Researcher: The binder covers a mostly helical surface of human nuclear factor erythroid 2-related factor 2, where hydrophobic side chains lie among polar and charged ones.

The target sequence is GPHMAHLTRDELRAKALHIPFPVEKIINLPVVDFNEMMSKEQFNEAQLALIRDIRRRGKNKVYAQNCRKRKLENIVELEQDLDHLKDEKEKLLKEKGENDKSLHLLKKQLSTL

The starting antibody Fv is VH: QVQLQQSGAEVKKPGESLKISCKGSGYSFTSYYIGWVRQMPGKGLEWMGIINPGNSRTRYSPSFQGQVTISADKSISTAYMQWSSLKASDTAMYYCARGGALYYDGGSDDDDDGFDIWGQGTMVTVSS VL: DIQMTQSPSTLSASVGDRVTITCRASQSINGFLAWYQQKPGKAPKLLIYQASNLQSGVPSRFSGSESGTEFTLTISSLQPDDFATYYCQQLFKIPWTFGQGTKLEIK

The predicted pose of the binder on its target:
Amino acid sequence: GPHMAHLTRDELRAKALHIPFPVEKIINLPVVDFNEMMSKEQFNEAQLALIRDIRRRGKNKVYAQNCRKRKLENIVELEQDLDHLKDEKEKLLKEKGENDKSLHLLKKQLSTL
Amino acid sequence: QVQLQQSGAEVKKPGESLKISCKGSGYSFTSYYIGWVRQMPGKGLEWMGIINPGNSRTRYSPSFQGQVTISADKSISTAYMQWSSLKASDTAMYYCARGGALYYDGGSDDDDDGFDIWGQGTMVTVSS
Amino acid sequence: DIQMTQSPSTLSASVGDRVTITCRASQSINGFLAWYQQKPGKAPKLLIYQASNLQSGVPSRFSGSESGTEFTLTISSLQPDDFATYYCQQLFKIPWTFGQGTKLEIK
């Protein structure tokens, strides 16, 4: 689309190094949310250097965008909460499956007495 | 000038409640996290938690989760720490500190900085 | 939790000495490491952020470096004002743990 024709230098660099999140998040996320995002991935030295460079330079964004940054922060926090809940659900379903197996085995053993 | 002014020293008995304050001035209060750090007498620094004062979202160290409440009132540029029932082991110096820019104001500096501005500390003494 | 282990716990040195304080993280922290100086009865003061960047107003004799999970604070020529306790802190994963501190004393 037309946005590909207008990619910034940093967007092109991030794409070239296969950075798995948009430049907007690298620049605009507050540090707590930024580090949570970073902790989900493993990066080589070149990727880390690029991410740090992009973020350092982008920190000088104009004050007037504070409302947009707050909305992005809220979305990221909700996504993190959703991921946590998904992981907990998977754990509980696995535990339920193991308990169901154990129950069926015990019922079988009881019936052969 | 940029500063964090903390409320004065407190002497309390076990079981009493307490709310201490940290007032920011000279900067946009909602543009930075406020963190809280405990230092027991003669001991090192312990990170307790952090708040985004713009939306009041908090994160706590597991060691302090459920033990204290961190809050903020952005209309008066003030963050708080609150205990519902103090223990003698809560005797310590409590610092608030500013760190990690939430929103950039056109300044030139690297703002993923750790805690660059600290309050003077509030000494809390809990004894029978 | 990420544990930060400082060494040594106490260091004796003379004015003019080159001093190195070490902090080791229990896992990778992607360079999110700060160093603080604290004098008795005072709040900590930020010296170094992101492992190696000197905070504005901090003398150039202070420097920080990283190698894997080991981080160092170096004072190239110790001055009388530098006798204090030094802490590292990781800011990568909550809880943002501090090291236990290194007390730098006059020999």
């Amino acid at each position: 689309g037309p946005h590909m024709a207008h990619l910034t230098r940093d967007e092109l660099r991030a794409k070239a190094l296969h950075i798995p999140f948009p430049v907007e998040k690298i620049i605009n996320l507050p540090v707590v949310d930024f580090n949570e995002m970073m902790s989900k991935e493993q990066f080589n030295e070149a990727q880390l250097a690029l991410i740090r460079d992009i973020r350092r330079r982008g920190k000088n964004k104009v004050y007037a965008q504070n409302c947009r940054k707050r909305k992005l922060e809220n979305i990221v926090e909700l996504e993190q909460d959703l991921d946590h809940l998904k992981d907990e659900k998977e754990k509980l379903l696995k535990e339920k499956g193991e308990n169901d197996k154990s129950l069926h085995l015990l019922k079988k053993q009881l019936s052969t007495l | 000038q940029v500063q964090l002014q903390q409320s004065g020293a407190e002497v309390k008995k076990p079981g009493e409640s307490l709310k201490i304050s940290c007032k920011g001035s000279g900067y946009s209060f909602t543009s930075y996290y406020i963190g809280w750090v405990r230092q027991m007498p003669g001991k090192g620094l312990e990170w307790m938690g952090i708040i985004n004062p713009g939306n009041s979202r908090t994160r706590y160290s597991p060691s302090f989760q459920g033990q204290v409440t961190i809050s903020a009132d952005k209309s008066i540029s003030t963050a708080y720490m609150q205990w519902s029932s103090l223990k003698a082991s809560d005797t310590a110096m409590y610092y608030c500190a500013r760190g990690g820019a939430l929103y950039y104001d056109g300044g030139s500096d690297d703002d993923d900085d750790g805690f660059d501005i600290w309050g003077q500390g509030t000494m809390v003494t809990v004894s029978s | 939790d990420i544990q930060m282990t400082q060494s040594p716990s106490t260091l004796s040195a003379s004015v003019g000495d080159r001093v190195t304080i070490t902090c080791r993280a229990s896992q990778s922290i992607n360079g999110f490491l700060a160093w603080y100086q604290q004098k008795p009865g005072k709040a900590p003061k930020l010296l170094i952020y992101q492992a190696s960047n000197l905070q504005s107003g901090v003398p150039s004799r202070f420097s920080g470096s990283e190698s894997g999970t080991e981080f160092t604070l170096t004072i190239s020529s110790l001055q009388p004002d530098d006798f204090a306790t030094y802490y590292c802190q990781q800011l990568f994963k909550i809880p943002w743990t501090f090291g236990q501190g290194t007390k730098l004393e006059i020999k």

Modeller: Every verdict on binding here, like every structure, is computed rather than measured. Binder residues carry VH or VL, the rest are the target's, and numbering is sequential along each chain. Each variant is built on and compared with the incumbent, the best design so far.

Researcher: Does VH Y104→F, in CDR-H3, weaken or strengthen binding?

Modeller: It weakens predicted binding. The tyrosine rests against target K59, whereas the phenylalanine variant cannot be placed reliably on the target. Only the hydroxyl is removed, which suggests that this polar tip matters. Tyrosine stays.

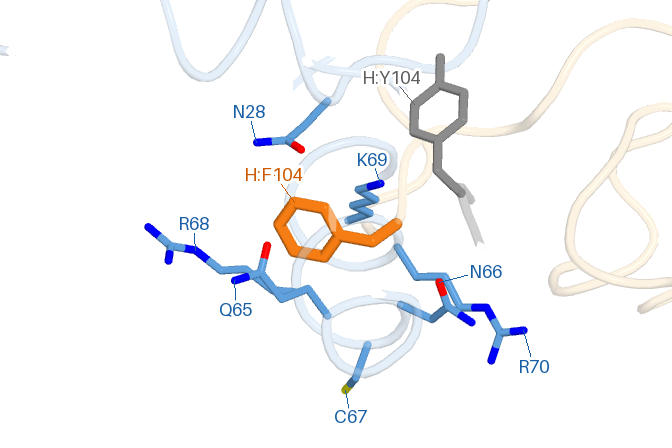
VH Y104→F overlaid on the earlier pose, with the old side chain gray, the new one orange, and target residues including N66, K69 and R70 blue. Throughout, dashed lines are the polar contacts of just the one model drawn; only those that persist from model to model count as bonds in the text.

Researcher: How does VH Y103→D, next door, alter recognition of the target?

Modeller: Modelled recognition worsens. The tyrosine lies against target N66, K69 and R70, and hydrogen-bonds to E73 and the R70 backbone. With aspartate the pose is uncertain. A negative charge near basic residues apparently cannot replace the ring and its reach.

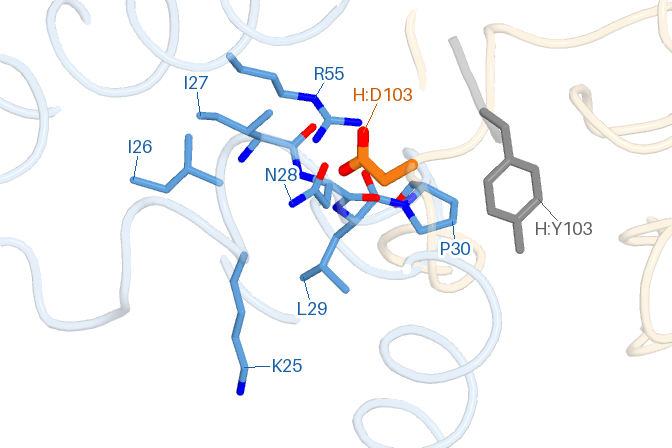
VH Y103→D overlaid on the earlier pose, with target residues including N28, P30 and R55.

Researcher: Predict the consequence of VH G106→F for target engagement.

Modeller: Probably weaker engagement. This CDR-H3 glycine has no lasting contact with the target, and phenylalanine gives no dependable pose, so contacts don't explain the predicted loss. Glycine stays.

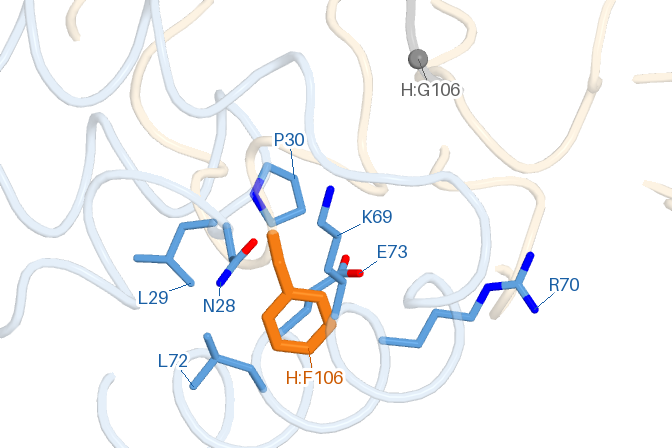
VH G106→F overlaid on the earlier pose, with target residues including P30, K69 and E73.

Researcher: Does the VL W96→N variant bind less or more avidly than the incumbent?

Modeller: Less avidly, by prediction. The CDR-L3 tryptophan sits against target V32, and with asparagine no trustworthy pose emerges. A small polar amide is presumably a poor cover for that hydrophobic valine.

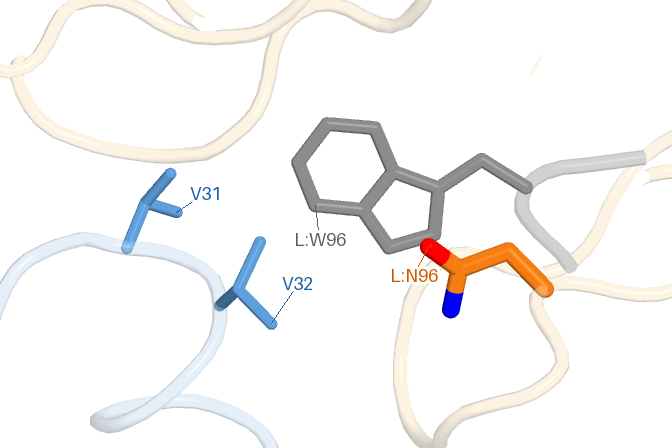
VL W96→N, with target V31 and V32.

Researcher: Does VH Y103→T weaken or strengthen binding?

Modeller: It is predicted to weaken it. As with aspartate, the binder's placement becomes doubtful. Threonine keeps a hydroxyl, but is probably too short to reproduce tyrosine's packing and hydrogen bonds around target R70 and E73. The starting design remains the incumbent.

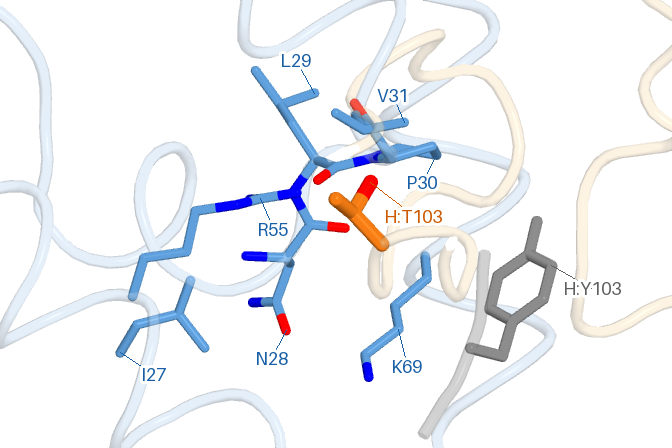
VH Y103→T overlaid on the earlier pose, with target residues including P30, R55 and K69.

Researcher: How does VH D112→L, in CDR-H3, alter recognition?

Modeller: Predicted recognition is about unchanged. Aspartate contacts target V31 and forms salt bridges with R55 and K59, while leucine only grazes V31. Packing on target P30 and K69 is also lost elsewhere. However, VH D111 picks up a bridge to R55, and VH D113 meets V31 and hydrogen-bonds to N35, so the neighbouring acids seem to compensate. The substitution isn't kept.

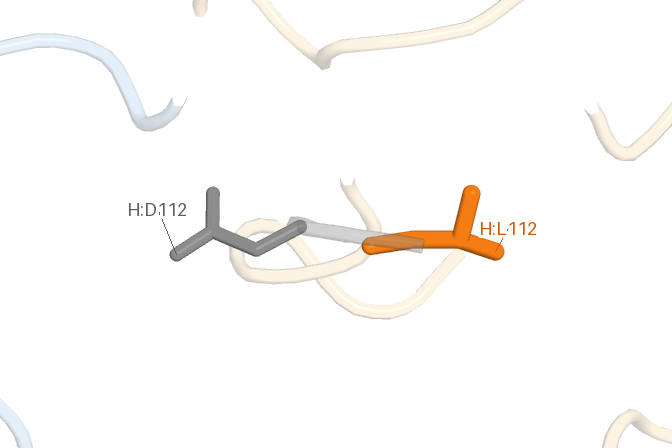
VH D112→L, with the old binder overlaid on the new pose and no target residue near enough to draw.

Researcher: What do you predict for engagement with VL F92→L?

Modeller: Probably stronger engagement. In CDR-L3, phenylalanine covers target N35, M38 and S39. Leucine keeps M38 and S39, and VL F32 now reaches M38 too. The smaller hydrophobic side chain may let both settle around the methionine, which would explain the predicted gain. This variant becomes the incumbent.

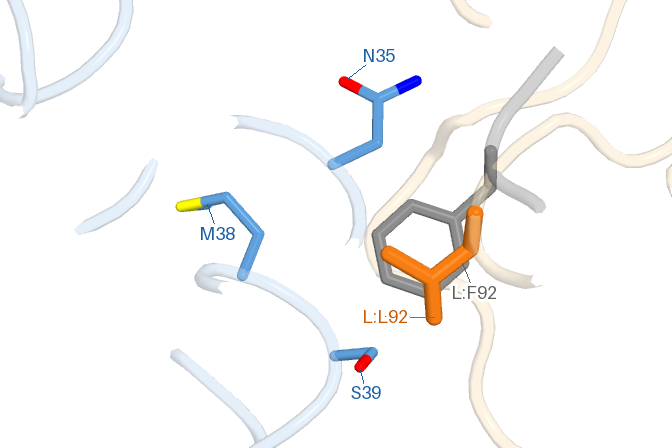
VL F92→L, with target N35, M38 and S39.

Researcher: Does the VH G106→R variant bind less or more avidly than the incumbent?

Modeller: About equally avidly, as modelled. Glycine offers no stable contact, and arginine merely brushes target Y63. Since a large residue is tolerated, size alone is unlikely to explain phenylalanine's result here. Glycine is retained.

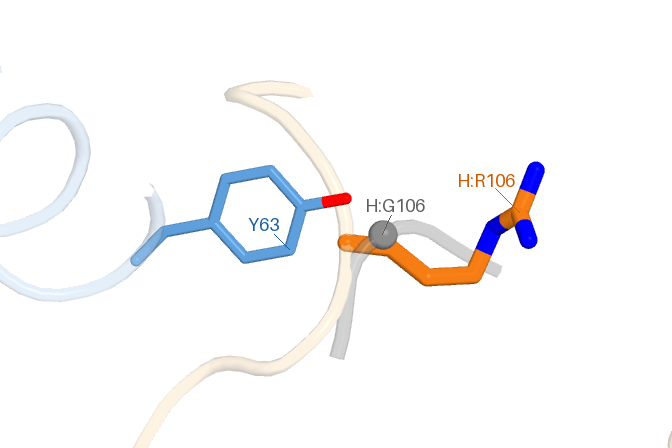
VH G106→R, with target Y63.

Researcher: Does VH D112→E weaken or strengthen binding?

Modeller: Neither; predicted binding is steady. Both acids bridge to target R55 and K59, and the longer glutamate adds packing against K59. Elsewhere, VH Y103 gains a hydrogen bond to target R70, VH Y104 meets N60, and the VL I94 backbone bonds to E36. These extra contacts bring no clear benefit, so aspartate stays.

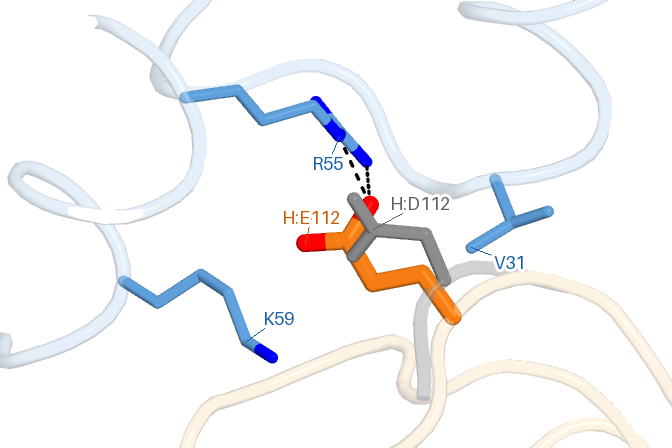
VH D112→E, with the old binder overlaid on the new pose beside target V31, R55 and K59.

Researcher: How does VL N30→Y, in CDR-L1, change the way the target is recognised?

Modeller: Recognition is predicted to improve. Asparagine touches target L48, hydrogen-bonds to the backbones of M38 and E41, and bonds through its own backbone to R52. Tyrosine gives up the M38 bond, keeps the rest and adds packing against F43. VL L92 also gains target N35, while VH D112 loses its bridge to R55. The ring plausibly helps by covering a hydrophobic patch while its hydroxyl still finds a partner. It is carried forward.

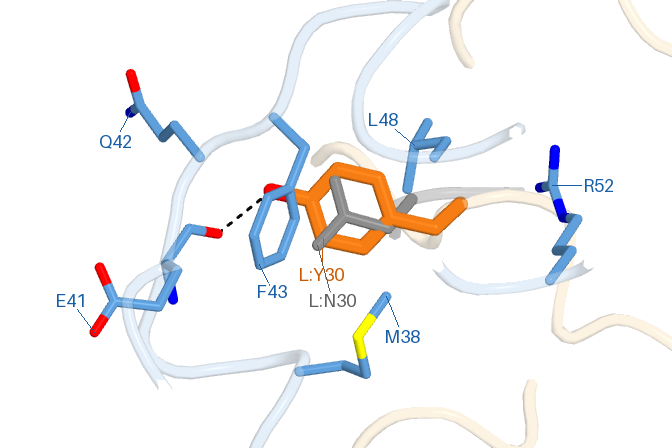
VL N30→Y, with target residues including E41, F43, L48 and R52.

Researcher: Predict what VH D113→L does to engagement.

Modeller: Stronger engagement is expected. This CDR-H3 aspartate only skims target V31 and N35, whereas leucine packs against V31, probably a better match for a nonpolar surface. VH D111 also gains contact with V31 and R55, including a salt bridge to the arginine. VH L102 loses target P30, VL F32 loses F34 and VL L92 loses M38, so the gain accompanies a wider rearrangement. The leucine joins the incumbent.

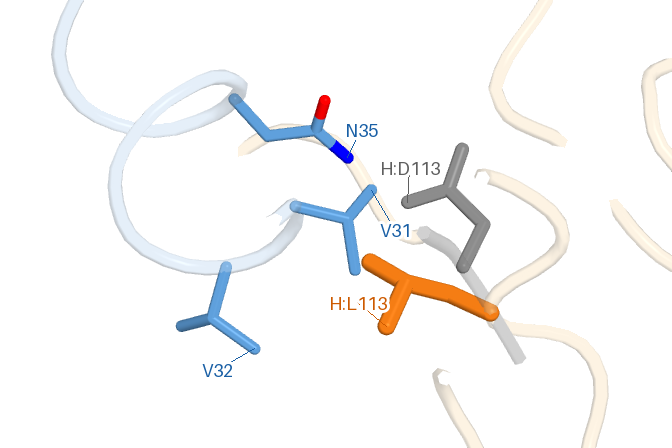
VH D113→L, with target V31, V32 and N35.

Researcher: Would the VH R57→K variant bind less or more avidly?

Modeller: About equally avidly, in the prediction. The CDR-H2 arginine forms a salt bridge with target E77, and lysine finds no regular partner despite having the same charge. A new bridge from VH R59 to target D33 may offset the loss. Arginine stays.

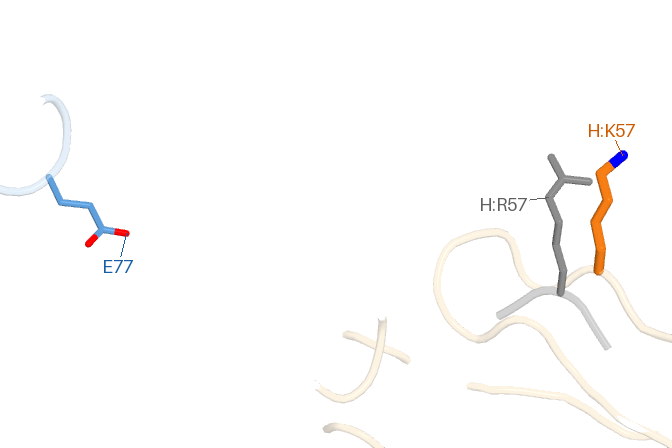
VH R57→K, with target E77.

Researcher: Does VL Y30→G weaken or strengthen binding?

Modeller: It weakens computed binding. Glycine loses tyrosine's packing against target F43 and L48 and the hydrogen bonds to E41 and R52. The pose shifts: VL L91 loses its bond to N35, and VL L92 and VL K93 leave S39. New VH contacts with target P30, V32 and D33 don't make up for this. The tyrosine appears to anchor the VL side, and it stays.

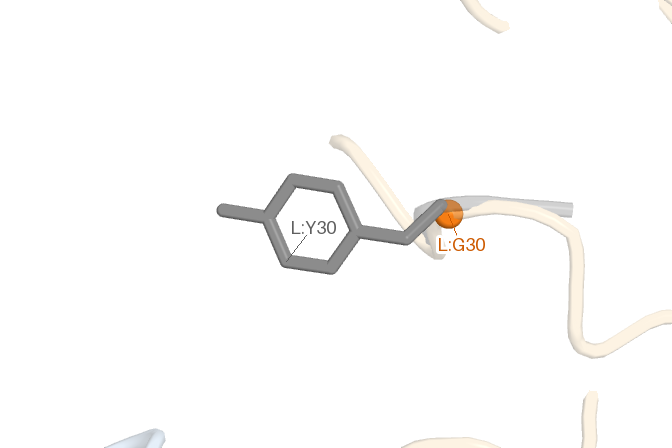
VL Y30→G, with the old binder overlaid on the new pose and no target residue near enough to draw.

Researcher: How does VL F32→W, also in CDR-L1, alter recognition?

Modeller: Modelled recognition is much the same. Phenylalanine lies against target N35, and the larger tryptophan reaches F34 as well, while VH R59 gains a bridge to D33. Either ring seems adequate, and the incumbent keeps phenylalanine.

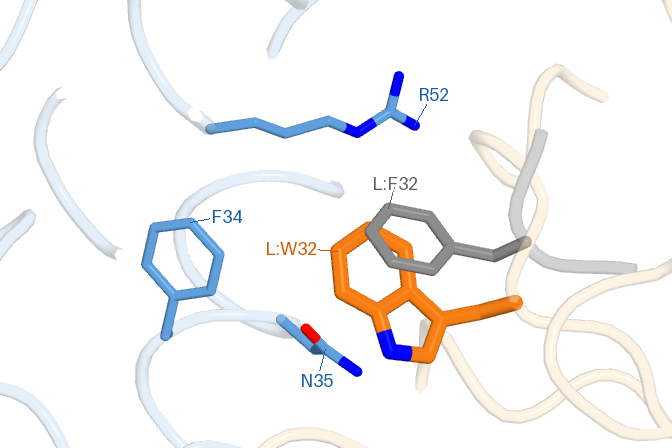
VL F32→W, with target F34, N35 and R52.

Researcher: What consequence do you predict for VL W96→Y?

Modeller: Probably stronger engagement, so it is adopted. Tryptophan packs against target V32, which tyrosine only just reaches. VH D111 trades contact with V31 for K59, and the VL I94 backbone loses its bond to E36. These contacts don't explain the predicted gain. Taken with the asparagine result, it suggests that an aromatic ring is useful here but needn't be as large as tryptophan's.

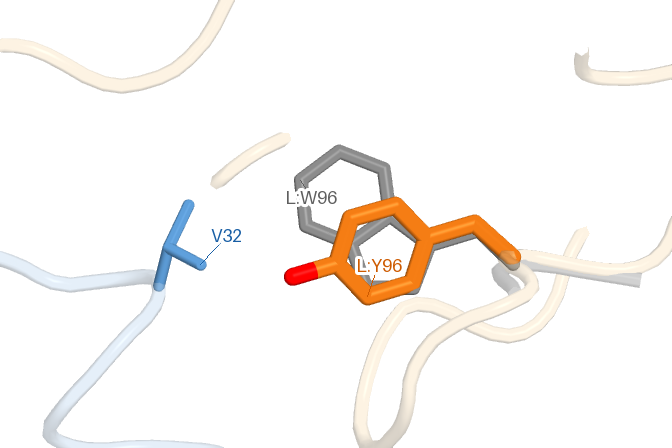
VL W96→Y, with target V32.

Researcher: Which design is best overall?

Modeller: The one combining VL F92→L, VL N30→Y, VH D113→L and VL W96→Y. Its predicted binding is far better than the starting design's, though confidence in the modelled interface is moderate.

Its sequence is VH: QVQLQQSGAEVKKPGESLKISCKGSGYSFTSYYIGWVRQMPGKGLEWMGIINPGNSRTRYSPSFQGQVTISADKSISTAYMQWSSLKASDTAMYYCARGGALYYDGGSDDDDLGFDIWGQGTMVTVSS VL: DIQMTQSPSTLSASVGDRVTITCRASQSIYGFLAWYQQKPGKAPKLLIYQASNLQSGVPSRFSGSESGTEFTLTISSLQPDDFATYYCQQLLKIPYTFGQGTKLEIK

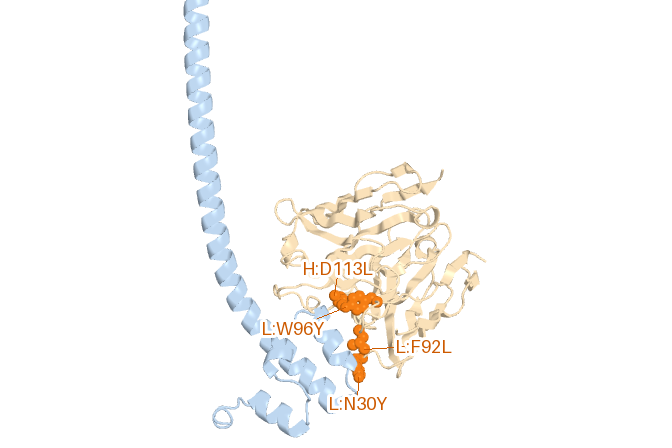
The whole final complex, with the target pale blue, the binder pale orange and the side chains that differ from the start as orange spheres.

Researcher: What does this target want from a binder?

Modeller: The predictions favor hydrophobic cover for target V31 and V32, supplied by VH Y33 and VH L113. They favor tyrosine at VL 30, lying against target F43 and L48 with hydrogen bonds to E41 and R52. Around target N35, M38 and S39, they prefer leucine to phenylalanine at VL 92, supported by an aromatic at VL 32, the VL L91 backbone and VL K93. Tyrosine is the best residue tried at VL 96.

For the basic patch at target R55 and K59, the models place an acid nearby, finally VH D111, although VH 112 itself needn't be acidic. VH Y104 lies along target K59, N60 and Y63 and hydrogen-bonds to N60.

The predictions argue against removing that tyrosine's hydroxyl, and against glycine at VL 30, phenylalanine at VH 106 or asparagine at VL 96. They also disfavor short polar replacements for VH Y103, even though it isn't among the final design's main contacts. Like-for-like charge substitutions bring no clear predicted gain, whereas the favored substitutions all adjust hydrophobic or aromatic side chains.